A small helical binder facing the ELMO domain-containing protein from asterids meets a chemically mixed surface. Leucine and phenylalanine side chains lie among charged and polar ones, and helices give way to loops. The problem is to cover the nonpolar groups without stranding a charge or a hydrogen-bonding group away from both water and a partner.

The target sequence is: MGWQGSDPSTDFRGGGYVSLENLIFFAKFYLDAFQSLLHKRDGSRAEWEYPFAVAGINLSFMLVQMLDLQSGKPTTMAGIRFLEFLSEDEMAFDNLYCVAFRLMDAQWLAKRASYMEFNDVLKSTRTQLERELALEDVFSVRDLPAYNLLKR

The starting binder, a 67-residue pair of helices, is: HRRRRRREERRERLRELILELLETAVEYDQAQLEYRRADGEDRAEIRARLERLEEREDEIDEEIKAQ

All structures and outcomes here reflect how a computational model sees the interface, and none is a laboratory measurement. Each step mutates the reference, meaning the best design so far, and is compared with it. The starting binder is the first reference.

Step 1 makes D29→M in the binder's first helix, where the aspartate rests against target P51. Owing to this mutation, the complex is predicted to weaken. The variant cannot be placed reliably on the target, which suggests that a short carboxylate suits this loop better than a longer, nonpolar side chain.

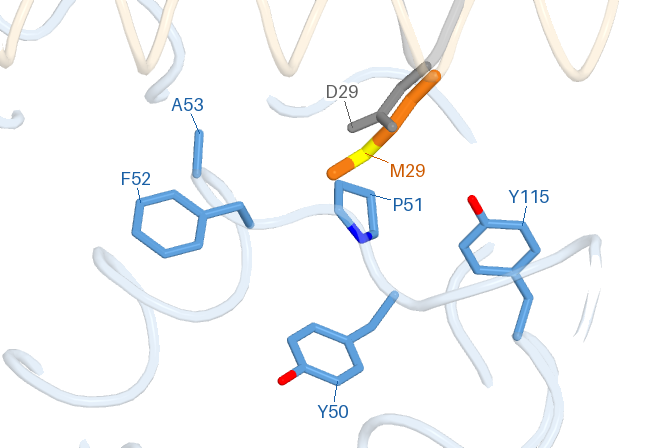
D29→M overlaid on the earlier pose near target P51, F52 and A53, with the old side chain gray, the new one orange and target residues blue. Each close-up shows one of several predicted models, with close polar atoms joined by dashes; the discussion ignores those that don't recur across predictions.

Step 2 makes K65→R in the second helix, where the lysine only grazes target L31 and Q35. The variant probably binds about equally well in the model, and is not kept. Arginine lies against L31, forms a salt bridge with target D32 and hydrogen-bonds to Q35, while binder D29 gains a hydrogen bond to the backbone of target F52. These contacts do not explain the unchanged outcome.

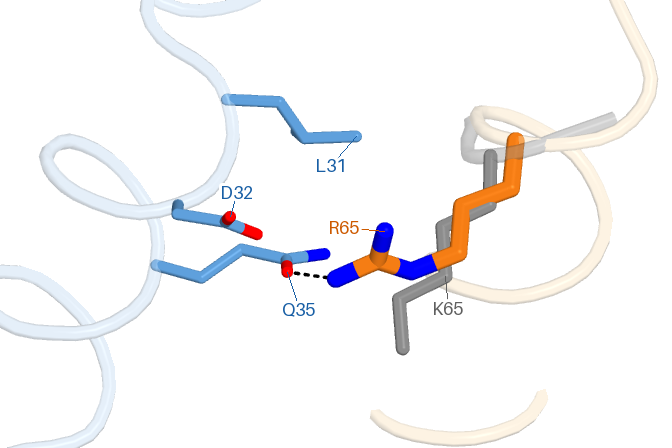
K65→R beside target L31, D32 and Q35.

Step 3 combines I18→V/Y28→I/D29→A. Binder I18 contacts target I24 and A27, Y28 has no consistent partner, and D29 meets P51. The likely effect is weaker predicted binding. No dependable binding mode emerges. Losing the aspartate again may be enough, but the other two mutations cannot be excluded.

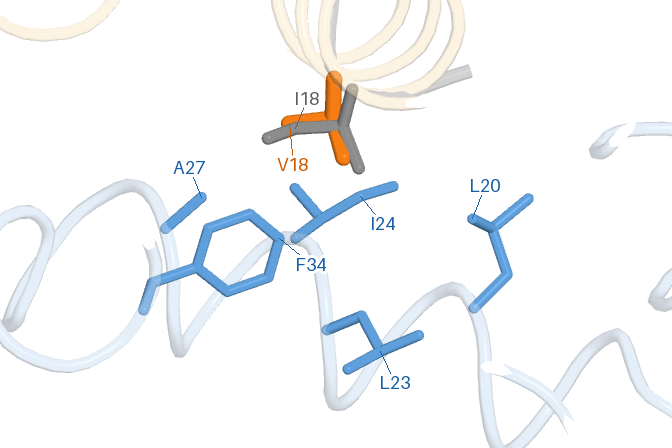
I18→V among target L23, I24 and A27.

Step 4 makes L22→E/E54→I. The leucine nestles among target F12, L23 and F52, while the glutamate brushes target R41. The predicted effect on binding is detrimental, and the model finds no settled arrangement. Placing a carboxylate among nonpolar side chains is a plausible cause, since it must shed water without compensation, though E54→I may contribute.

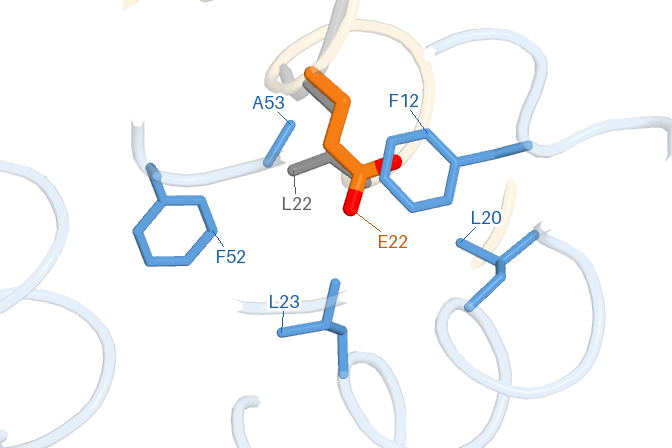
L22→E overlaid on the earlier pose near target F12, L23 and F52.

In step 5 the binder receives L21→A/R36→G, replacing a leucine that touches target F34 and L38 and an arginine that lies along target W48. The predicted outcome is a decline, with the binder's position left uncertain. Both mutations remove contact surface, and glycine also tends to destabilize a helix, so either could be responsible.

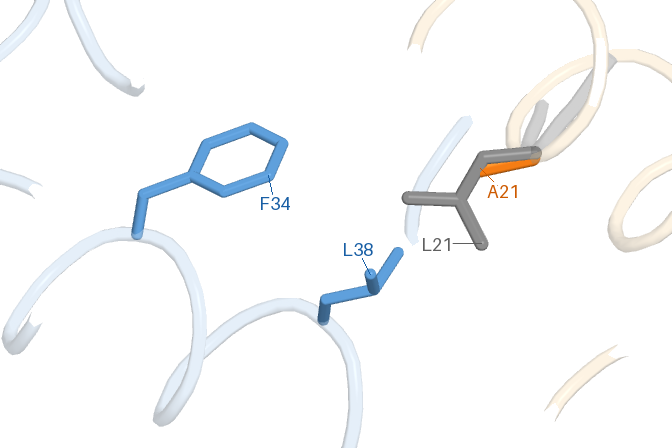
L21→A beside target F34 and L38.

Step 6 tries L21→M/E23→S, altering the same leucine and a glutamate paired with target R13. The combination is predicted to impair binding, and it yields no trustworthy complex. Methionine preserves nonpolar character but changes shape, while serine cannot keep the salt bridge. Their effects are not separable here.

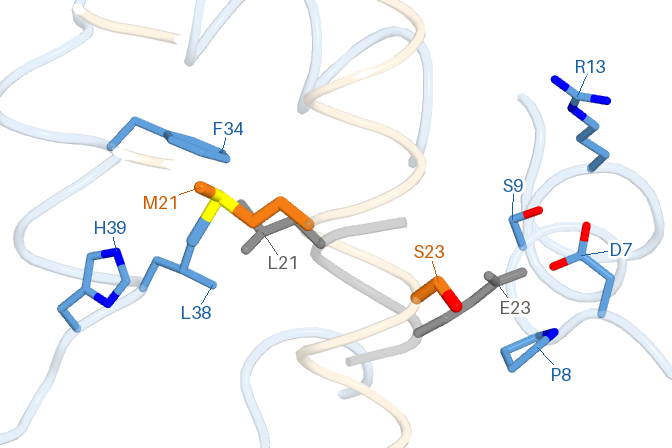
L21→M/E23→S with target R13, F34 and L38.

Step 7 makes L14→V/Y28→H/R36→M. Binder L14 touches target K28, Y28 has no lasting contact, and R36 meets W48. With these mutations the modelled complex holds about as well as before, and the reference stands. V14 and H28 find no regular partners, whereas M36 contacts target W48 and Y115. The binder shifts: L22 trades target F12 and F52 for F34, E23 loses R13, and D29 hydrogen-bonds to the backbone of F52 and A53. Gains and losses may roughly cancel.

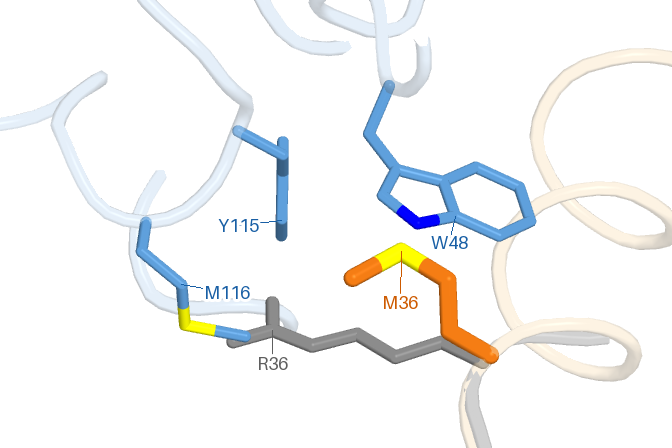
R36→M near target W48 and Y115, with the old binder overlaid on the new pose.

Step 8 makes Q32→E/K65→M. The binder's glutamine has no stable partner, and its lysine lightly touches target L31 and Q35. This variant probably binds worse, according to the prediction, and its placement is unresolved. Such sparse contacts explain little, although both mutations make the binder more negative, which could matter near target acids such as D32.

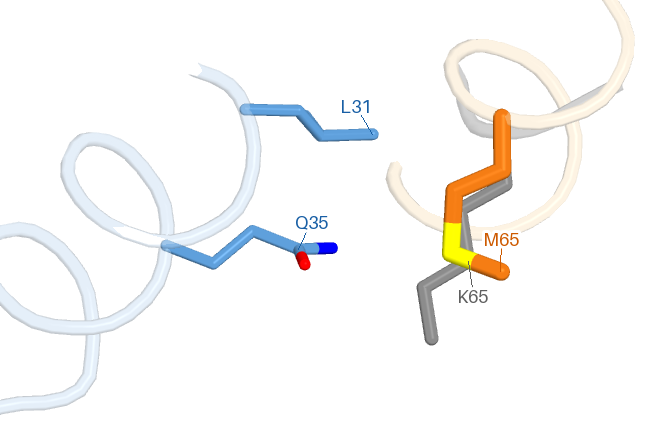
K65→M beside target L31 and Q35.

Step 9 combines R15→N/Q32→W/R36→V. Binder R15 pairs with target E21 and touches I24, Q32 is unengaged, and R36 meets W48. Predicted binding is likely neither stronger nor weaker, so the mutations are set aside. N15 hydrogen-bonds to target K28, W32 skims W48 and Y115, and V36 has no steady partner. The binder again shifts L22 from F12 and F52 to F34. Neither arginine seems indispensable in this combination.

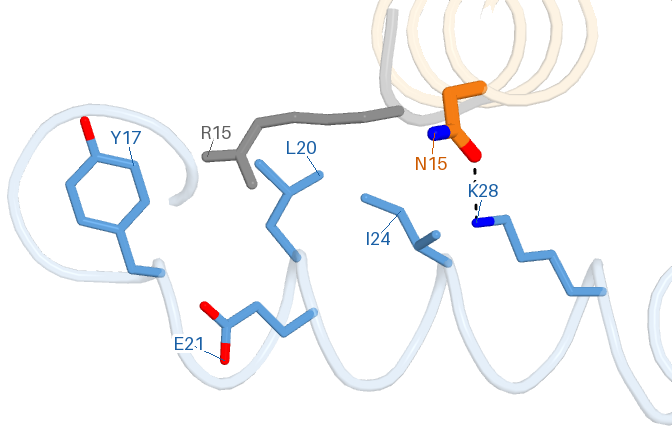
R15→N near target E21, I24 and K28.

Step 10 makes L19→E/R36→D/E57→D, at residues that respectively contact target R13, contact W48 and graze R41. The computed effect is unfavorable, and no credible docking remains. Because position 36 has tolerated neutral replacements, the added negative charge or the loss of L19 is a likelier cause than the absence of arginine. Aspartate's poor helix propensity may also count.

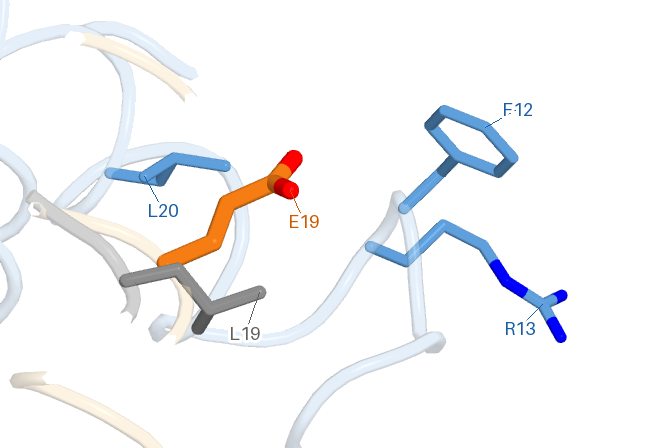
L19→E near target F12, R13 and L20.

In step 11 the binder receives L14→E/Q32→M/D61→F. L14 touches target K28, Q32 has no regular contact, and D61 lies against target Q35 and H39, hydrogen-bonding to the former. The predicted outcome is a large improvement, and this variant becomes the reference. F61 covers target L31, F34, Q35 and L38, M32 meets target A46, and E14 just reaches K28. The binder shifts, adding contacts from I18 to K28, L19 to I24 and L22 to F34. Covering a nonpolar patch with phenylalanine in place of a charge is an attractive explanation, but no mutation is isolated.

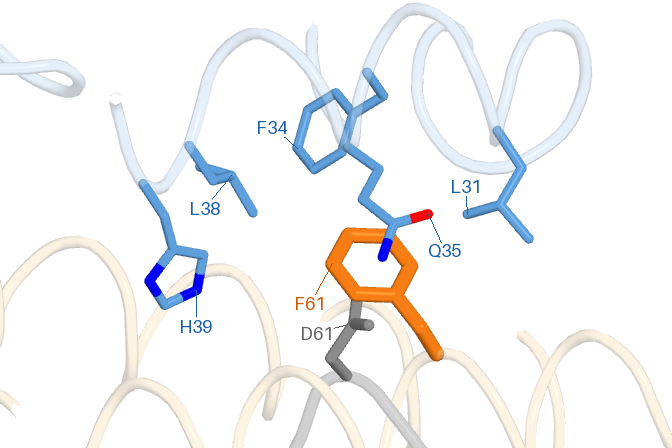
D61→F among target L31, F34, Q35, L38 and H39.

Step 12 tries R15→V/D29→I. In the new reference, R15 pairs with target E21, while D29 touches P51 and F52 and hydrogen-bonds to the backbone of F52 and A53. The pair is predicted to impair binding severely, leaving no reliable pose. Isoleucine's side chain cannot accept those hydrogen bonds, and R15 has been replaced before without evident cost, so position 29 is the stronger suspect.

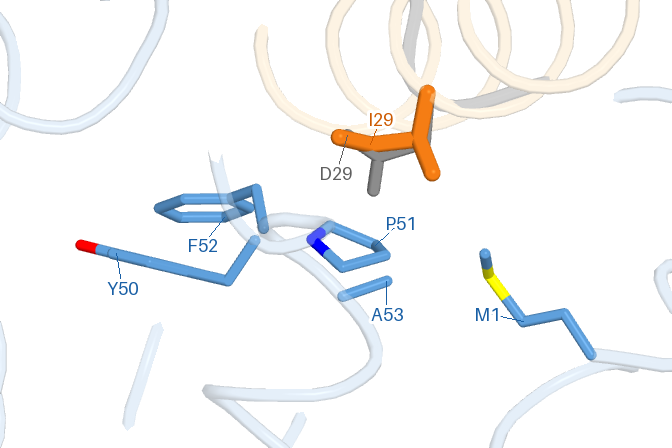
D29→I overlaid on the earlier pose near target P51, F52 and A53.

Step 13 makes Q30→F/K65→R, where the glutamine has no persistent partner and the lysine contacts target L31. Owing to these mutations, the modelled complex strengthens, and both are carried forward. F30 meets target D11, and R65 keeps L31 while adding a salt bridge to D32 and a hydrogen bond to Q35. Since K65→R alone is neutral in the starting binder, the gain may come from F30, from arginine in the shifted pose, or from both.

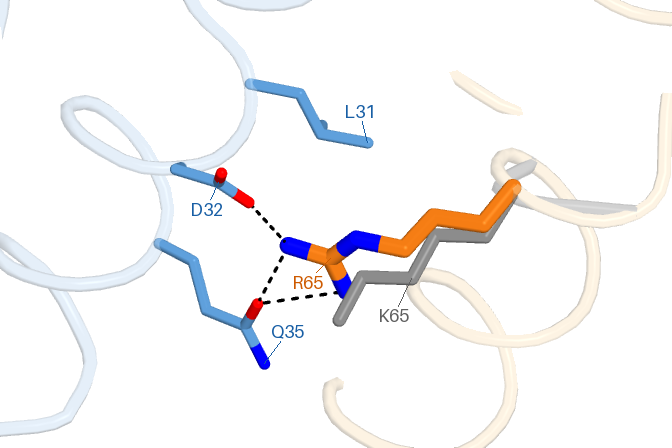
K65→R with target L31, D32 and Q35.

Step 14 makes R15→L/E57→R, removing salt bridges to target E21 and R41 respectively. The variant probably binds about equally well in the model, and is not retained. L15 rests on target I24, and R57 lies along target L38 and hydrogen-bonds to its backbone. Either the new contacts compensate or the original ion pairs contribute little.

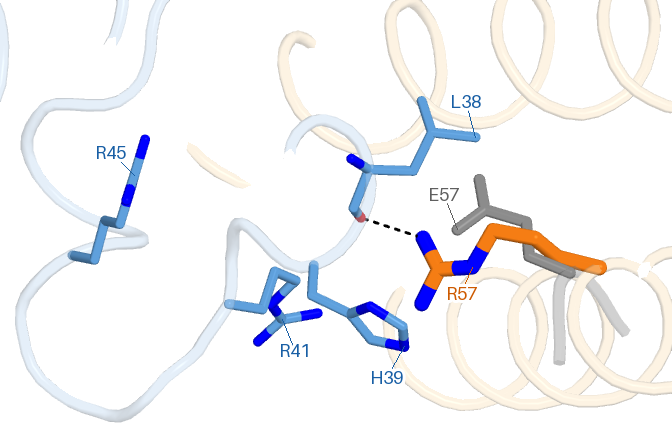
E57→R near target L38, H39 and R41.

Step 15 makes F61→L alone, replacing the ring that covers target L31, F34, Q35 and L38. The likely effect on predicted binding is negligible, and phenylalanine stays. Leucine keeps only L31 and Q35. Elsewhere, binder L19 gains target L20 and Y28 gains H39, while D58 loses a hydrogen bond to H39. A sizeable nonpolar side chain appears sufficient here, whether aromatic or not.

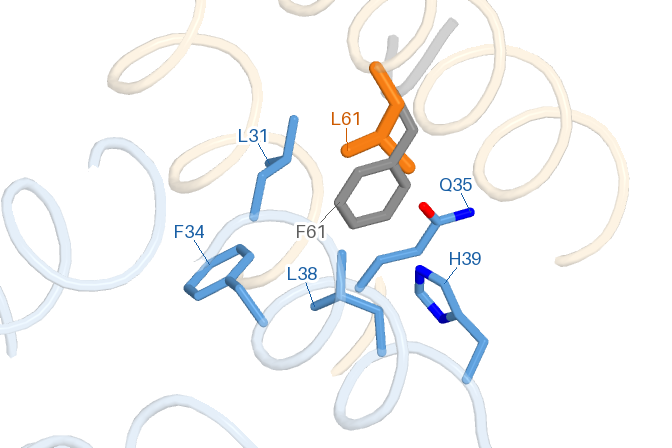
F61→L among target L31, F34, Q35 and L38.

Step 16 combines L21→K/D29→N/I64→A. Binder L21 touches target F34, D29 engages the backbone of F52 and A53, and I64 contacts L31. The predicted effect is strongly detrimental, with no well-defined complex. Each mutation could be costly: lysine brings charge to a nonpolar contact, asparagine swaps a hydrogen-bond acceptor for a donor, and alanine shortens the reach toward L31.

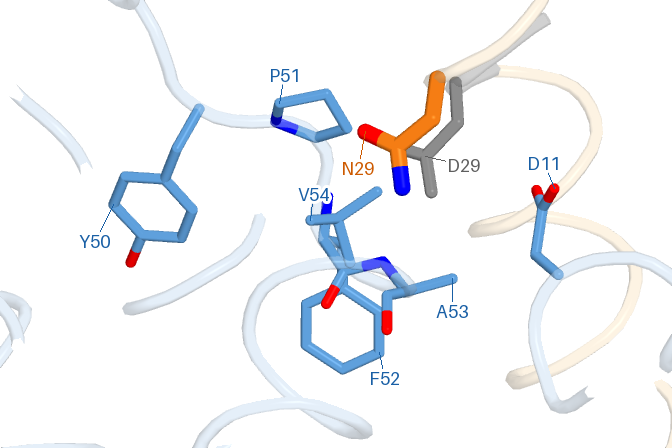
D29→N overlaid on the earlier pose near target P51, F52 and A53.

In step 17 the binder receives A25→I, at an alanine that touches target F52. The predicted outcome is an improvement, and the variant becomes the reference. Isoleucine retains F52 and extends to target F34 and L38, while binder L19 gains L20. The larger side chain probably fills nonpolar space that alanine leaves open, and here the gain belongs to a single mutation.

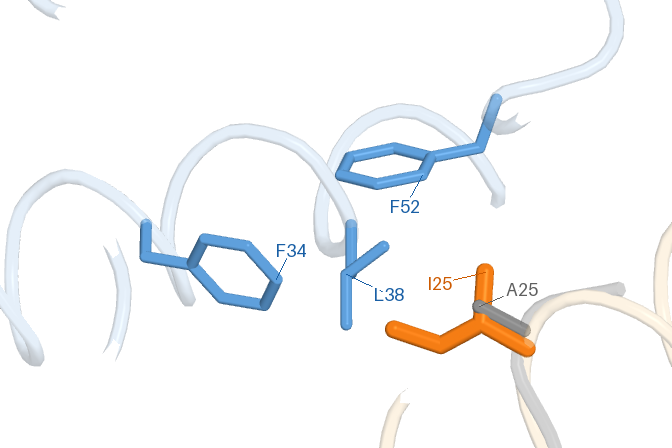
A25→I among target F34, L38 and F52.

Step 18 tries I18→L/E57→T/R65→T. Binder I18 contacts target I24, A27 and K28, E57 grazes L38, and R65 engages L31, D32 and Q35. The combination is predicted to impair binding greatly and is discarded. L18 keeps only A27, T57 has no regular partner, T65 merely brushes L31, and binder L22 loses F34. Contacts thin on both helices, which plausibly explains the decline without singling out one mutation.

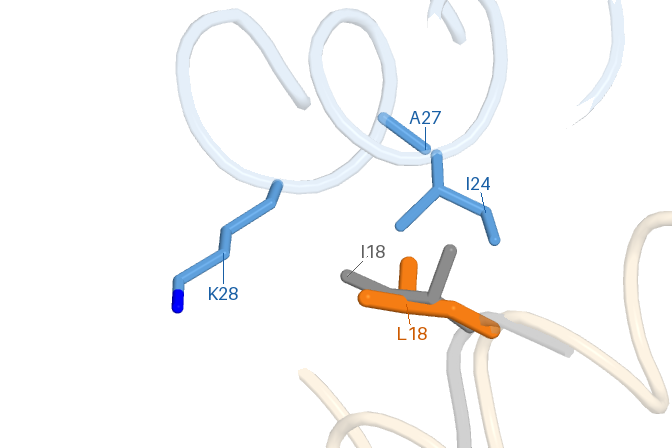
I18→L beside target I24, A27 and K28.

The best design is therefore the reference from step 17, which carries L14→E/A25→I/Q30→F/Q32→M/D61→F/K65→R. It is predicted to bind far better than the starting binder, and its interface is modelled with confidence.

Its sequence is: HRRRRRREERRERERELILELLETIVEYDFAMLEYRRADGEDRAEIRARLERLEEREDEIFEEIRAQ

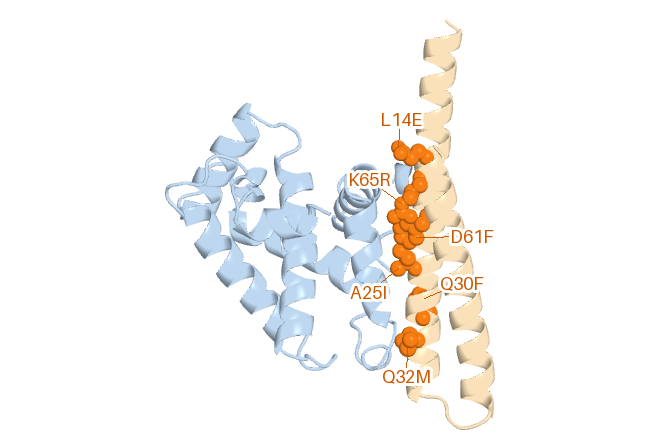
The final complex, with the target pale blue, the binder pale orange and side chains that differ from the start as orange spheres.

The predictions favor a binder that covers the target's nonpolar surface from L20 to L38, together with F52, using both helices. Binder I18, L19, L21, L22 and I25 supply aliphatic side chains from the first helix, with isoleucine preferred to alanine at position 25. From the second, I64 meets target L31, and position 61 takes either phenylalanine or leucine. Position 29 favors aspartate, which hydrogen-bonds to the backbone of target F52 and A53; every variant replacing it fares worse, although only methionine is tested alone.

Around this core, binder E14, R43, E54 and R65 pair with target K28, E47, R41 and D32 respectively, though none of these pairs is shown to help by itself. Positions 15, 36 and 57 tolerate some replacements. The predictions argue against losing the aspartate at 29 and, on the less direct evidence of combined mutations, against putting charge at 19, 21 or 22 or shrinking or reshaping the side chains at 18, 21 and 64.